Engineer: The target is a tetratricopeptide repeat-containing protein from Bacteroidota: MNNDRLSHLLAFFEEDPDDPFNIYALATEYLKSDLTKSRVLFENLLQNHPDYLATYYHAAQLYFDLEEMELAKTTYLKGIETATIQKKDKALKELKGAYQLFLDELTED

The starting nanobody, numbered sequentially along its chain, is: QLQLVETGGGLVKPGGSLRLSCVVSGFNINAYYFAWVRQAPGKELEWVSTIIPLFGLTYYEDSVRGRFTISTDNAKNTLYLQMSSLKPEDTAVYYCARNLGYGGKNLDNLDPWGQGTQVTVSS

Here is the predicted structure of the unmutated complex.
């Protein structure tokens, strides 16, 4: 059903795999169907486009869902730092809230 | 523990062919992008080709397009550069490297590198 959307996103990615928007759009689409491909793409964004703020929430959540707790923590903290530097107050509040929920989950029995 | 080892270089006549191999150890090649880069005598490093194995995508520098083919063999955790129609200007040390996620042209994002293999195209 969504093969047309994935096909279009793959075509944009193939044409310019260095564009952080193309990487991000494809990574978020793969969250629905292929977490291995999504992880590779989010890790590309974290490594090569650390200023692309949209990455951090989704990458940290993916790491948490994959039980990569140290990576999730590091990714939330880097996102908070980046949102602070960029003065993106709405994103900062959302990341802090998500980070607090993550910390609460770590302490559950 | 991530290691890349190139082999397959040598001396070849113009118009000839070589296949370079890059054996990757310490990780699965589908987790990363890879590039071939070369350095001719007295010249700067030049990007040659990139492969994104998990997505089956390949990219080539204009002067090698149609003559060189980058590929992988996942069972052997190995990437290849098949070189055909070789010219004297292809003479260089060829390196394989992990590309940190770019489509290939930014040499600053290659880490780690193999040791290199010499290709000499001469009469």
């Amino acid at each position: 059903m969504n093969n047309d959307r994935l096909s279009h996103l793959l075509a944009f990615f193939e044409e310019d795999p260095d564009d952080p928007f193309n990487i991000y759009a494809l990574a978020t689409e793969y969250l629905k169907s292929d977490l291995t491909k999504s992880r590779v793409l989010f890790e590309n964004l974290l490594q090569n486009h650390p200023d692309y703020l949209a990455t951090y929430y989704h990458a940290a959540q993916l790491y948490f869902d994959l039980e990569e707790m140290e990576l999730a923590k590091t990714t939330y903290l880097k996102g908070i730092e980046t949102a602070t530097i960029q003065k993106k107050d709405k994103a900062l509040k959302e990341l802090k809230g998500a980070y607090q929920l993550f910390l609460d989950e770590l302490t559950e029995d | 523990q991530l290691q890349l080892v190139e082999t397959g270089g040598g001396l070849v006549k113009p118009g000839g062919s070589l296949r370079l191999s890059c054996v990757v150890s310490g990780f699965n090649i589908n987790a990363y992008y890879f590039a071939w880069v070369r350095q001719a005598p007295g010249k700067e490093l030049e990007w040659v080709s990139t492969i994104i194995p998990l997505f089956g995508l390949t990219y080539y520098e204009d002067s090698v397009r149609g003559r060189f083919t980058i590929s992988t063999d996942n069972a052997k955790n190995t990437l290849y550069l098949q070189m055909s129609s070789l010219k004297p200007e292809d003479t260089a040390v060829y390196y394989c490297a992990r590309n940190l996620g770019y489509g290939g042209k930014n040499l600053d994002n290659l880490d780690p590198w193999g040791q290199g293999t010499q290709v000499t195209v001469s009469s």

Analyst: Every structure and outcome here is a computed prediction, with nothing measured in a lab.

Engineer: With Y59S in the binder's CDR2, is predicted binding tightened or loosened?

Analyst: Greatly loosened, by the look of it. Y59 rests against target P17 and hydrogen-bonds to the backbone of target E14. With serine, no reliable complex emerges, probably because it is too short to do either job.

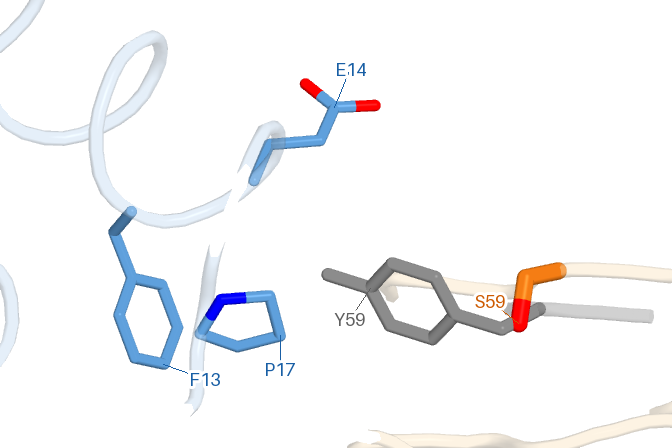
Y59S near target F13, E14 and P17, with the old side chain gray, the new one orange and target residues blue. Each close-up shows one of several predicted models, with close polar atoms joined by dashes; the text follows the consensus of the predictions, so the two can differ.

Engineer: Would F55V in CDR2, with G103R in CDR3, disrupt binding?

Analyst: Yes, predicted binding is badly disrupted. In the start, F55 nestles among target F13, Y30, K37 and L41, while G103's backbone hydrogen-bonds to target D18. The variant cannot be placed with confidence, and either edit could be responsible.

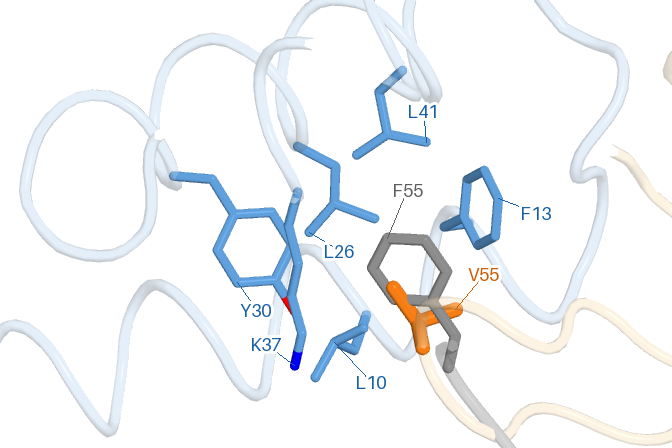
F55V among target F13, Y30, K37 and L41.

Engineer: Tell me whether the Y33F, L57D variant gains or loses affinity.

Analyst: It is predicted to lose a great deal, with no dependable pose. Y33, in CDR1, hydrogen-bonds to target N44, and phenylalanine lacks its hydroxyl. L57 lies against target F13 and E14, where aspartate would put a negative charge beside another. Both edits may hurt.

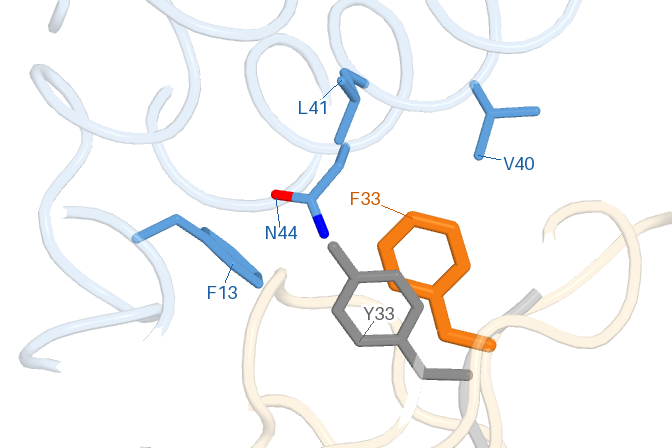
Y33F near target V40, L41 and N44.

Engineer: With Y33F, L54Y and G103A, is binding tightened or loosened?

Analyst: Much loosened in the prediction. Besides removing the Y33 hydroxyl, this puts a bulky ring where L54 meets target K37 and V40, and restricts the backbone that bonds to target D18. No convincing complex forms to show which matters.

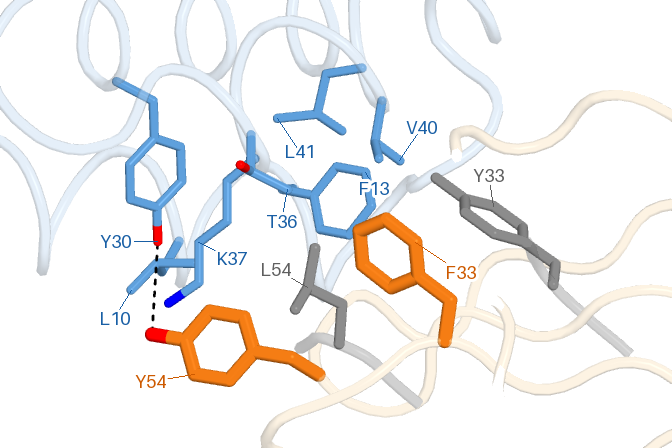
L54Y and Y33F near target T36, K37, V40 and L41.

Engineer: Would L54G, F55P and Y59I disrupt binding?

Analyst: Yes, severely, as modelled. Three CDR2 side chains that covered target residues including F13, P17, K37 and V40 are replaced, and the pose becomes uncertain. Adjacent glycine and proline might also reshape the loop.

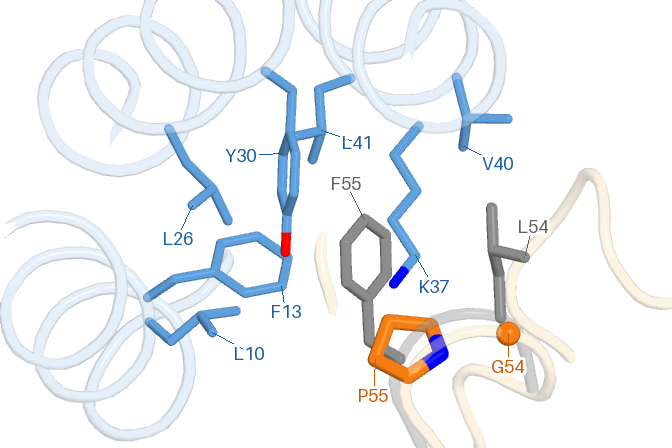
F55P and L54G laid onto the earlier pose, near target F13, Y30, K37 and V40.

Engineer: Tell me whether F55Q alone gains or loses affinity.

Analyst: It loses predicted affinity heavily, so the start remains the running best. This single edit leaves no trustworthy pose, suggesting that a polar amide cannot replace the ring in the largely hydrophobic patch around target F13, Y30 and L41.

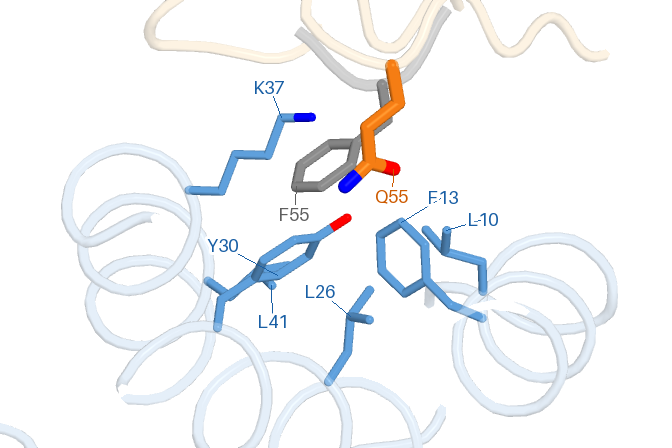
F55Q laid onto the earlier pose, among target F13, Y30, K37 and L41.

Engineer: With N30L, L54I and Y102F, one in each CDR, is binding tightened or loosened?

Analyst: Tightened, the prediction says, and all three carry forward into the running best. I54 keeps target K37 and V40 and adds T36. F102 stays on target D18 and trades N48 for P17, while position 30 still only grazes target V40. Elsewhere, binder F55 reaches target L26 and G103 loses its hydrogen bond. Better hydrophobic packing is plausible, but no single edit can take the credit here.

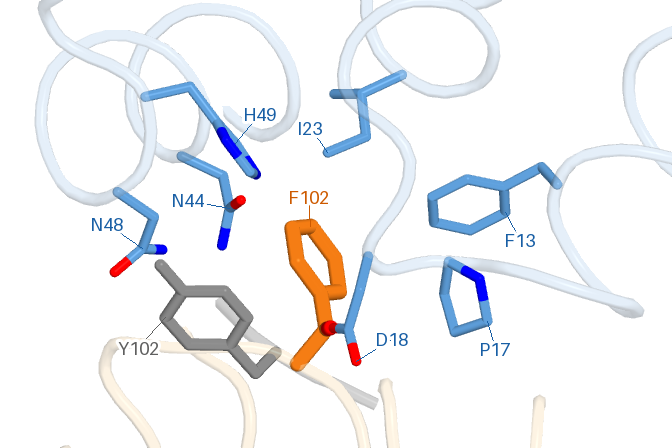
Y102F near target P17, D18 and N48.

Engineer: Would F55L disrupt binding?

Analyst: Yes, modelled binding weakens. In the running best, F55 touches target L10, F13, L26, Y30, K37 and L41; leucine retains only K37 and L41. Binder Y59 also loses its hydrogen bond, though G103 regains its own. Hydrophobicity apparently is not enough without the ring's reach.

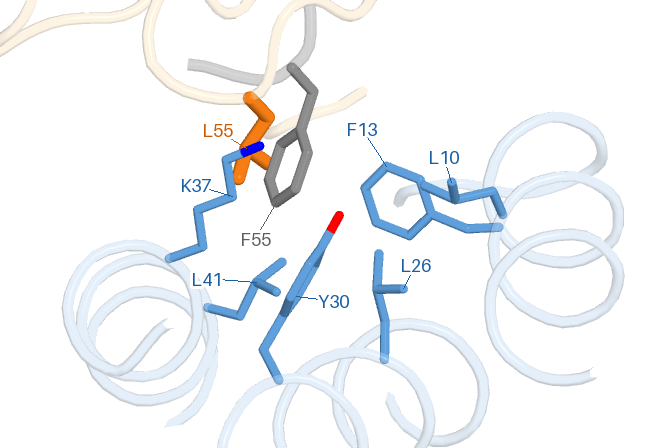
F55L among target L10, F13, L26, Y30, K37 and L41.

Engineer: Tell me whether the L57H variant gains or loses affinity.

Analyst: It loses affinity in the prediction. Histidine meets target F13 and E14 just as leucine does, while binder F55 slips off target L26 and G103 recovers its bond to target D18. These contacts do not clearly explain the loss; perhaps the more polar ring suits target F13 less well.

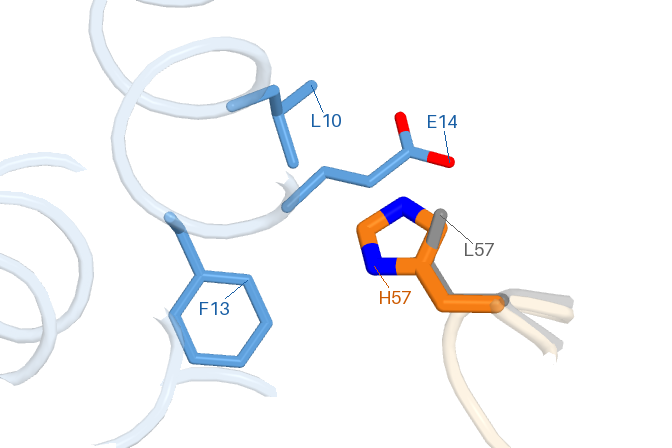
L57H beside target L10, F13 and E14.

Engineer: With F55T, L57K and Y59R, is binding tightened or loosened?

Analyst: Sharply loosened, as computed, with no credible pose. The CDR2 side chains covering target F13, E14 and P17 all become polar or charged. Any attraction to the acidic E14 seems unable to repay the lost packing.

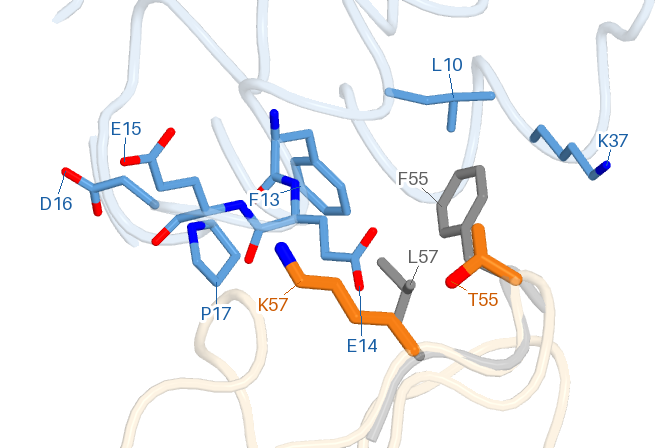
F55T and L57K laid onto the earlier pose, near target F13, E14 and K37.

Engineer: Would Y59W disrupt binding?

Analyst: No, it enhances predicted binding and joins the running best. Tryptophan keeps the contact with target P17 and the hydrogen bond to the backbone of target E14, and now lies against E14 as well. Its broader ring, which still offers a hydrogen-bond donor, seems to outweigh binder F55 losing touch with target F13 and L26.

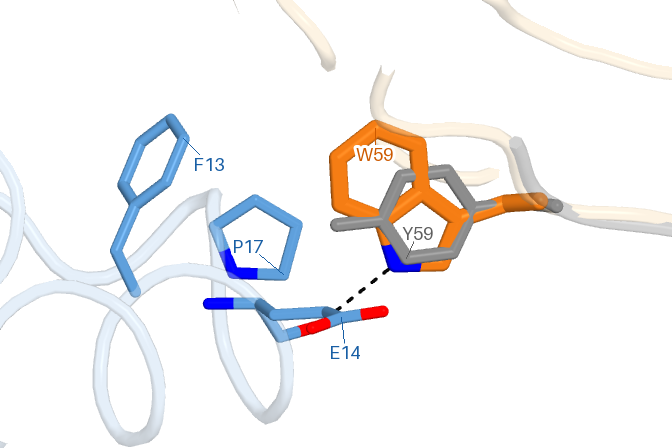
Y59W beside target F13, E14 and P17.

Engineer: Tell me whether the L30I variant gains or loses affinity.

Analyst: It is expected to lose affinity. Binder L30 only brushes target V40, and isoleucine makes no lasting contact. Farther away, Y33 and L100 lose packing on target N44 and Q47, and F102 shifts toward target F13 and I23. The effect may be indirect, with the β-branched side chain altering how CDR1 sits.

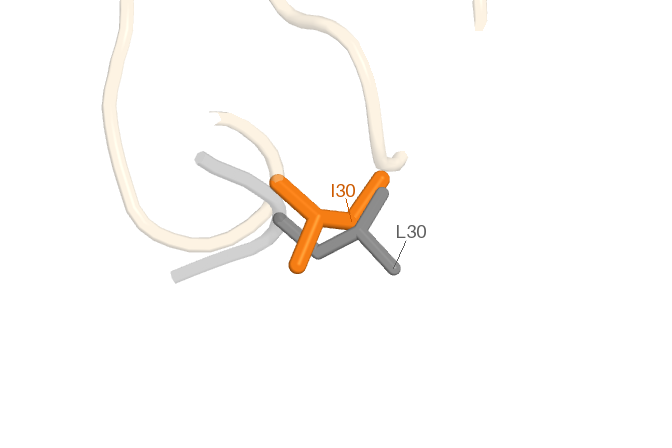
L30I, with no target residue close enough to be drawn.

Engineer: With Y33R, F55L and G103R, is binding tightened or loosened?

Analyst: Far looser in the model, which finds no settled pose. F55L was already unfavorable alone. The arginines add long, charged side chains where Y33 meets target V40 and N44 and where G103 bonds to target D18, but their share of the loss is unknown.

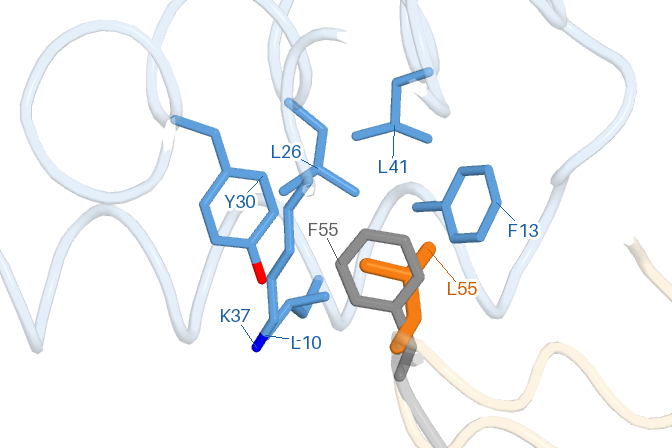
F55L near target Y30, K37 and L41.

Engineer: Would L57Y with F102H disrupt binding?

Analyst: Yes, predicted binding falls steeply. Y57 still touches target F13 and E14. H102 trades target P17 for N48 and hydrogen-bonds to D18. Binder Y33 gains a bond to target N44, while L100 leaves target Q47. The contacts do not account for so large a drop, and added hydrogen bonds evidently guarantee nothing.

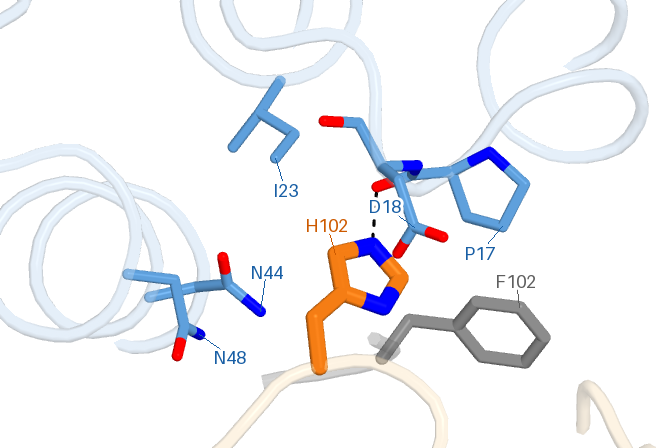
F102H near target P17, D18 and N48.

Engineer: Tell me whether the I54L variant gains or loses affinity.

Analyst: It loses a lot of predicted affinity. Both isomers touch target T36, K37 and V40, although with leucine, binder L100 and F102 lose packing on target Q47 and D18. This reversal isolates isoleucine's value in the running best. Its branching may fit the target helix in a way that seats the whole binder better.

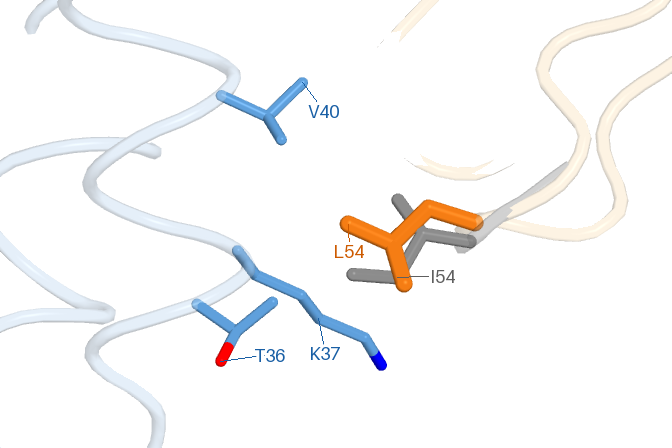
I54L against target T36, K37 and V40.

Engineer: With G101Y and F102R in CDR3, is binding tightened or loosened?

Analyst: Tightened, going by the prediction, and both enter the running best. G101 scarcely reaches target N44 and N48, whereas Y101 lies along target V40, E43, N44 and Q47, its backbone hydrogen-bonding to N44 and N48. R102 touches target N48 in place of P17 and D18. Binder Y33 swaps packing on target N44 for a hydrogen bond, and L100 leaves target Q47. Covering more of the helix may explain the gain, though the edits come together.

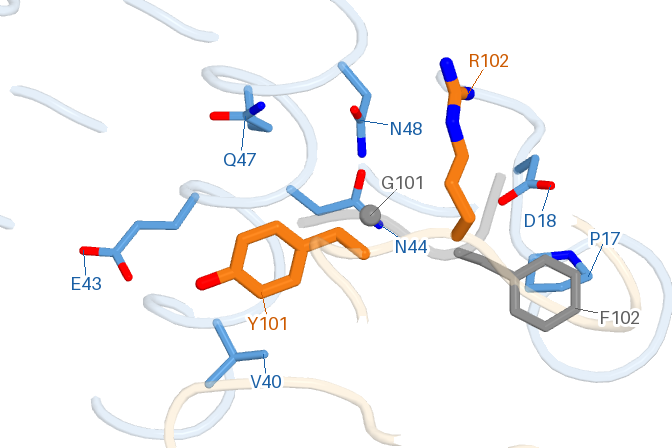
G101Y and F102R near target D18, V40, E43, N44, Q47 and N48.

Engineer: Would Y101T disrupt binding?

Analyst: Yes, modelled binding is strongly disrupted. Threonine touches only target N48, giving up the ring's spread along the helix and both backbone hydrogen bonds. Binder L100 loses its bond to target N48 too. This suggests that the tyrosine anchors CDR3.

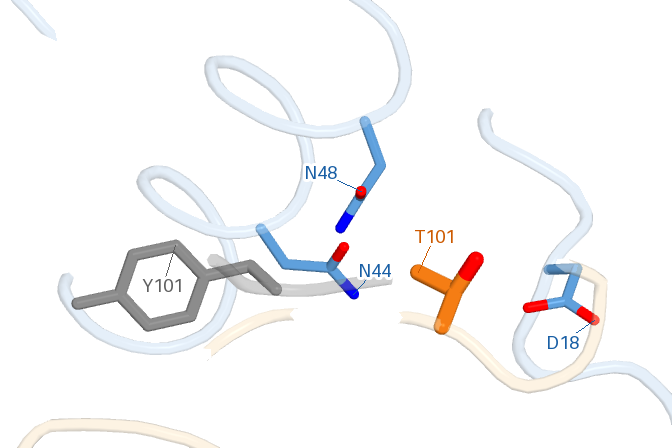
Y101T near target D18, N44 and N48, with the old binder laid onto the new pose.

Engineer: Tell me whether the R102K, G103R variant gains or loses affinity.

Analyst: It loses by a wide margin, as predicted. Neither new residue holds a steady contact, so R102's packing on target N48 and G103's bond to target D18 disappear. Neighboring L100 and Y101 lose backbone bonds to target N48 and N44. The loop may need glycine's flexibility, but R102K could contribute.

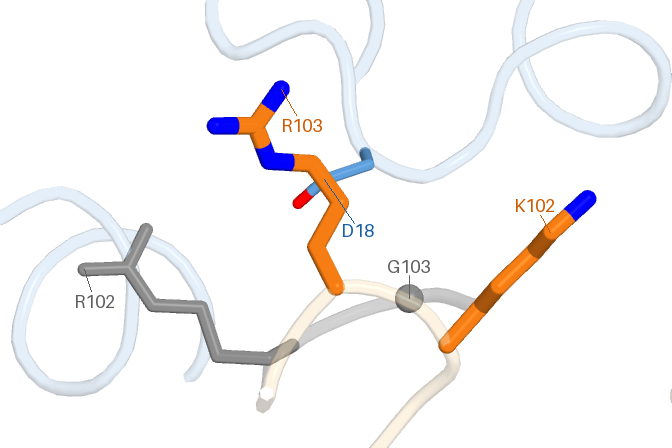
R102K and G103R near target D18, with the old binder laid onto the new pose.

Engineer: With I52V, I54V and F55L, is binding tightened or loosened?

Analyst: Greatly loosened, by the look of the model. Each CDR2 side chain shrinks and sheds a contact: V52 loses target F13, V54 loses target T36, and L55 loses target L41. Binder R102 gains a salt bridge to target D18, but it and N109 let go of target N48. The salt bridge apparently cannot make up for the thinner packing.

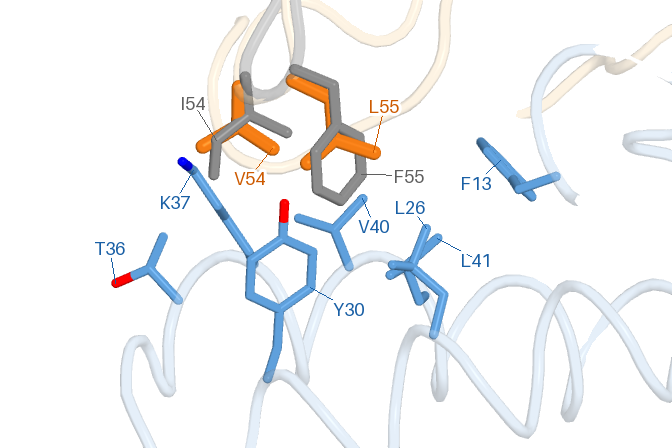
F55L and I54V near target Y30, T36, K37, V40 and L41.

Engineer: Which design comes out best overall?

Analyst: The one carrying N30L, L54I, Y59W, G101Y and Y102R relative to the start. It is predicted to bind far better, with a confidently modelled interface: QLQLVETGGGLVKPGGSLRLSCVVSGFNILAYYFAWVRQAPGKELEWVSTIIPIFGLTWYEDSVRGRFTISTDNAKNTLYLQMSSLKPEDTAVYYCARNLYRGGKNLDNLDPWGQGTQVTVSS

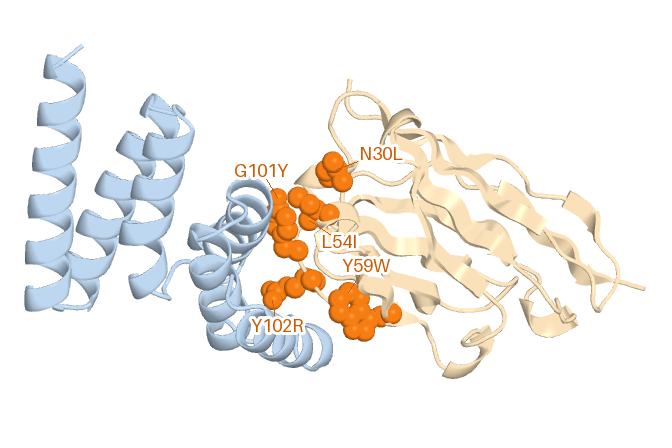
The final complex, with the target pale blue, the binder pale orange and side chains that differ from the start as orange spheres.

Engineer: What does this target want from a binder?

Analyst: The predictions favor a closely fitted, hydrophobic CDR2. That means phenylalanine at 55 against target Y30, K37 and L41, isoleucine at 54 against target T36, K37 and V40, and tryptophan at 59 over target E14 and P17. Binder I52 and L57 cover target F13.

In CDR3, they favor tyrosine at 101 along the target helix from V40 to Q47, with backbone hydrogen bonds from L100, Y101 and G103 to the target's N44, N48 and D18 region. Binder Y33 bonds to target N44, while R102 and N109 meet target N48. Positions 33, 52, 102 and 103 change only alongside other edits, so their preferences are less certain.

The predictions argue against shrinking the CDR2 side chains or making them polar or charged, against threonine at 101 and, more tentatively, against replacing G103. Even leucine and isoleucine are not interchangeable: leucine is favored at 30, and isoleucine at 54.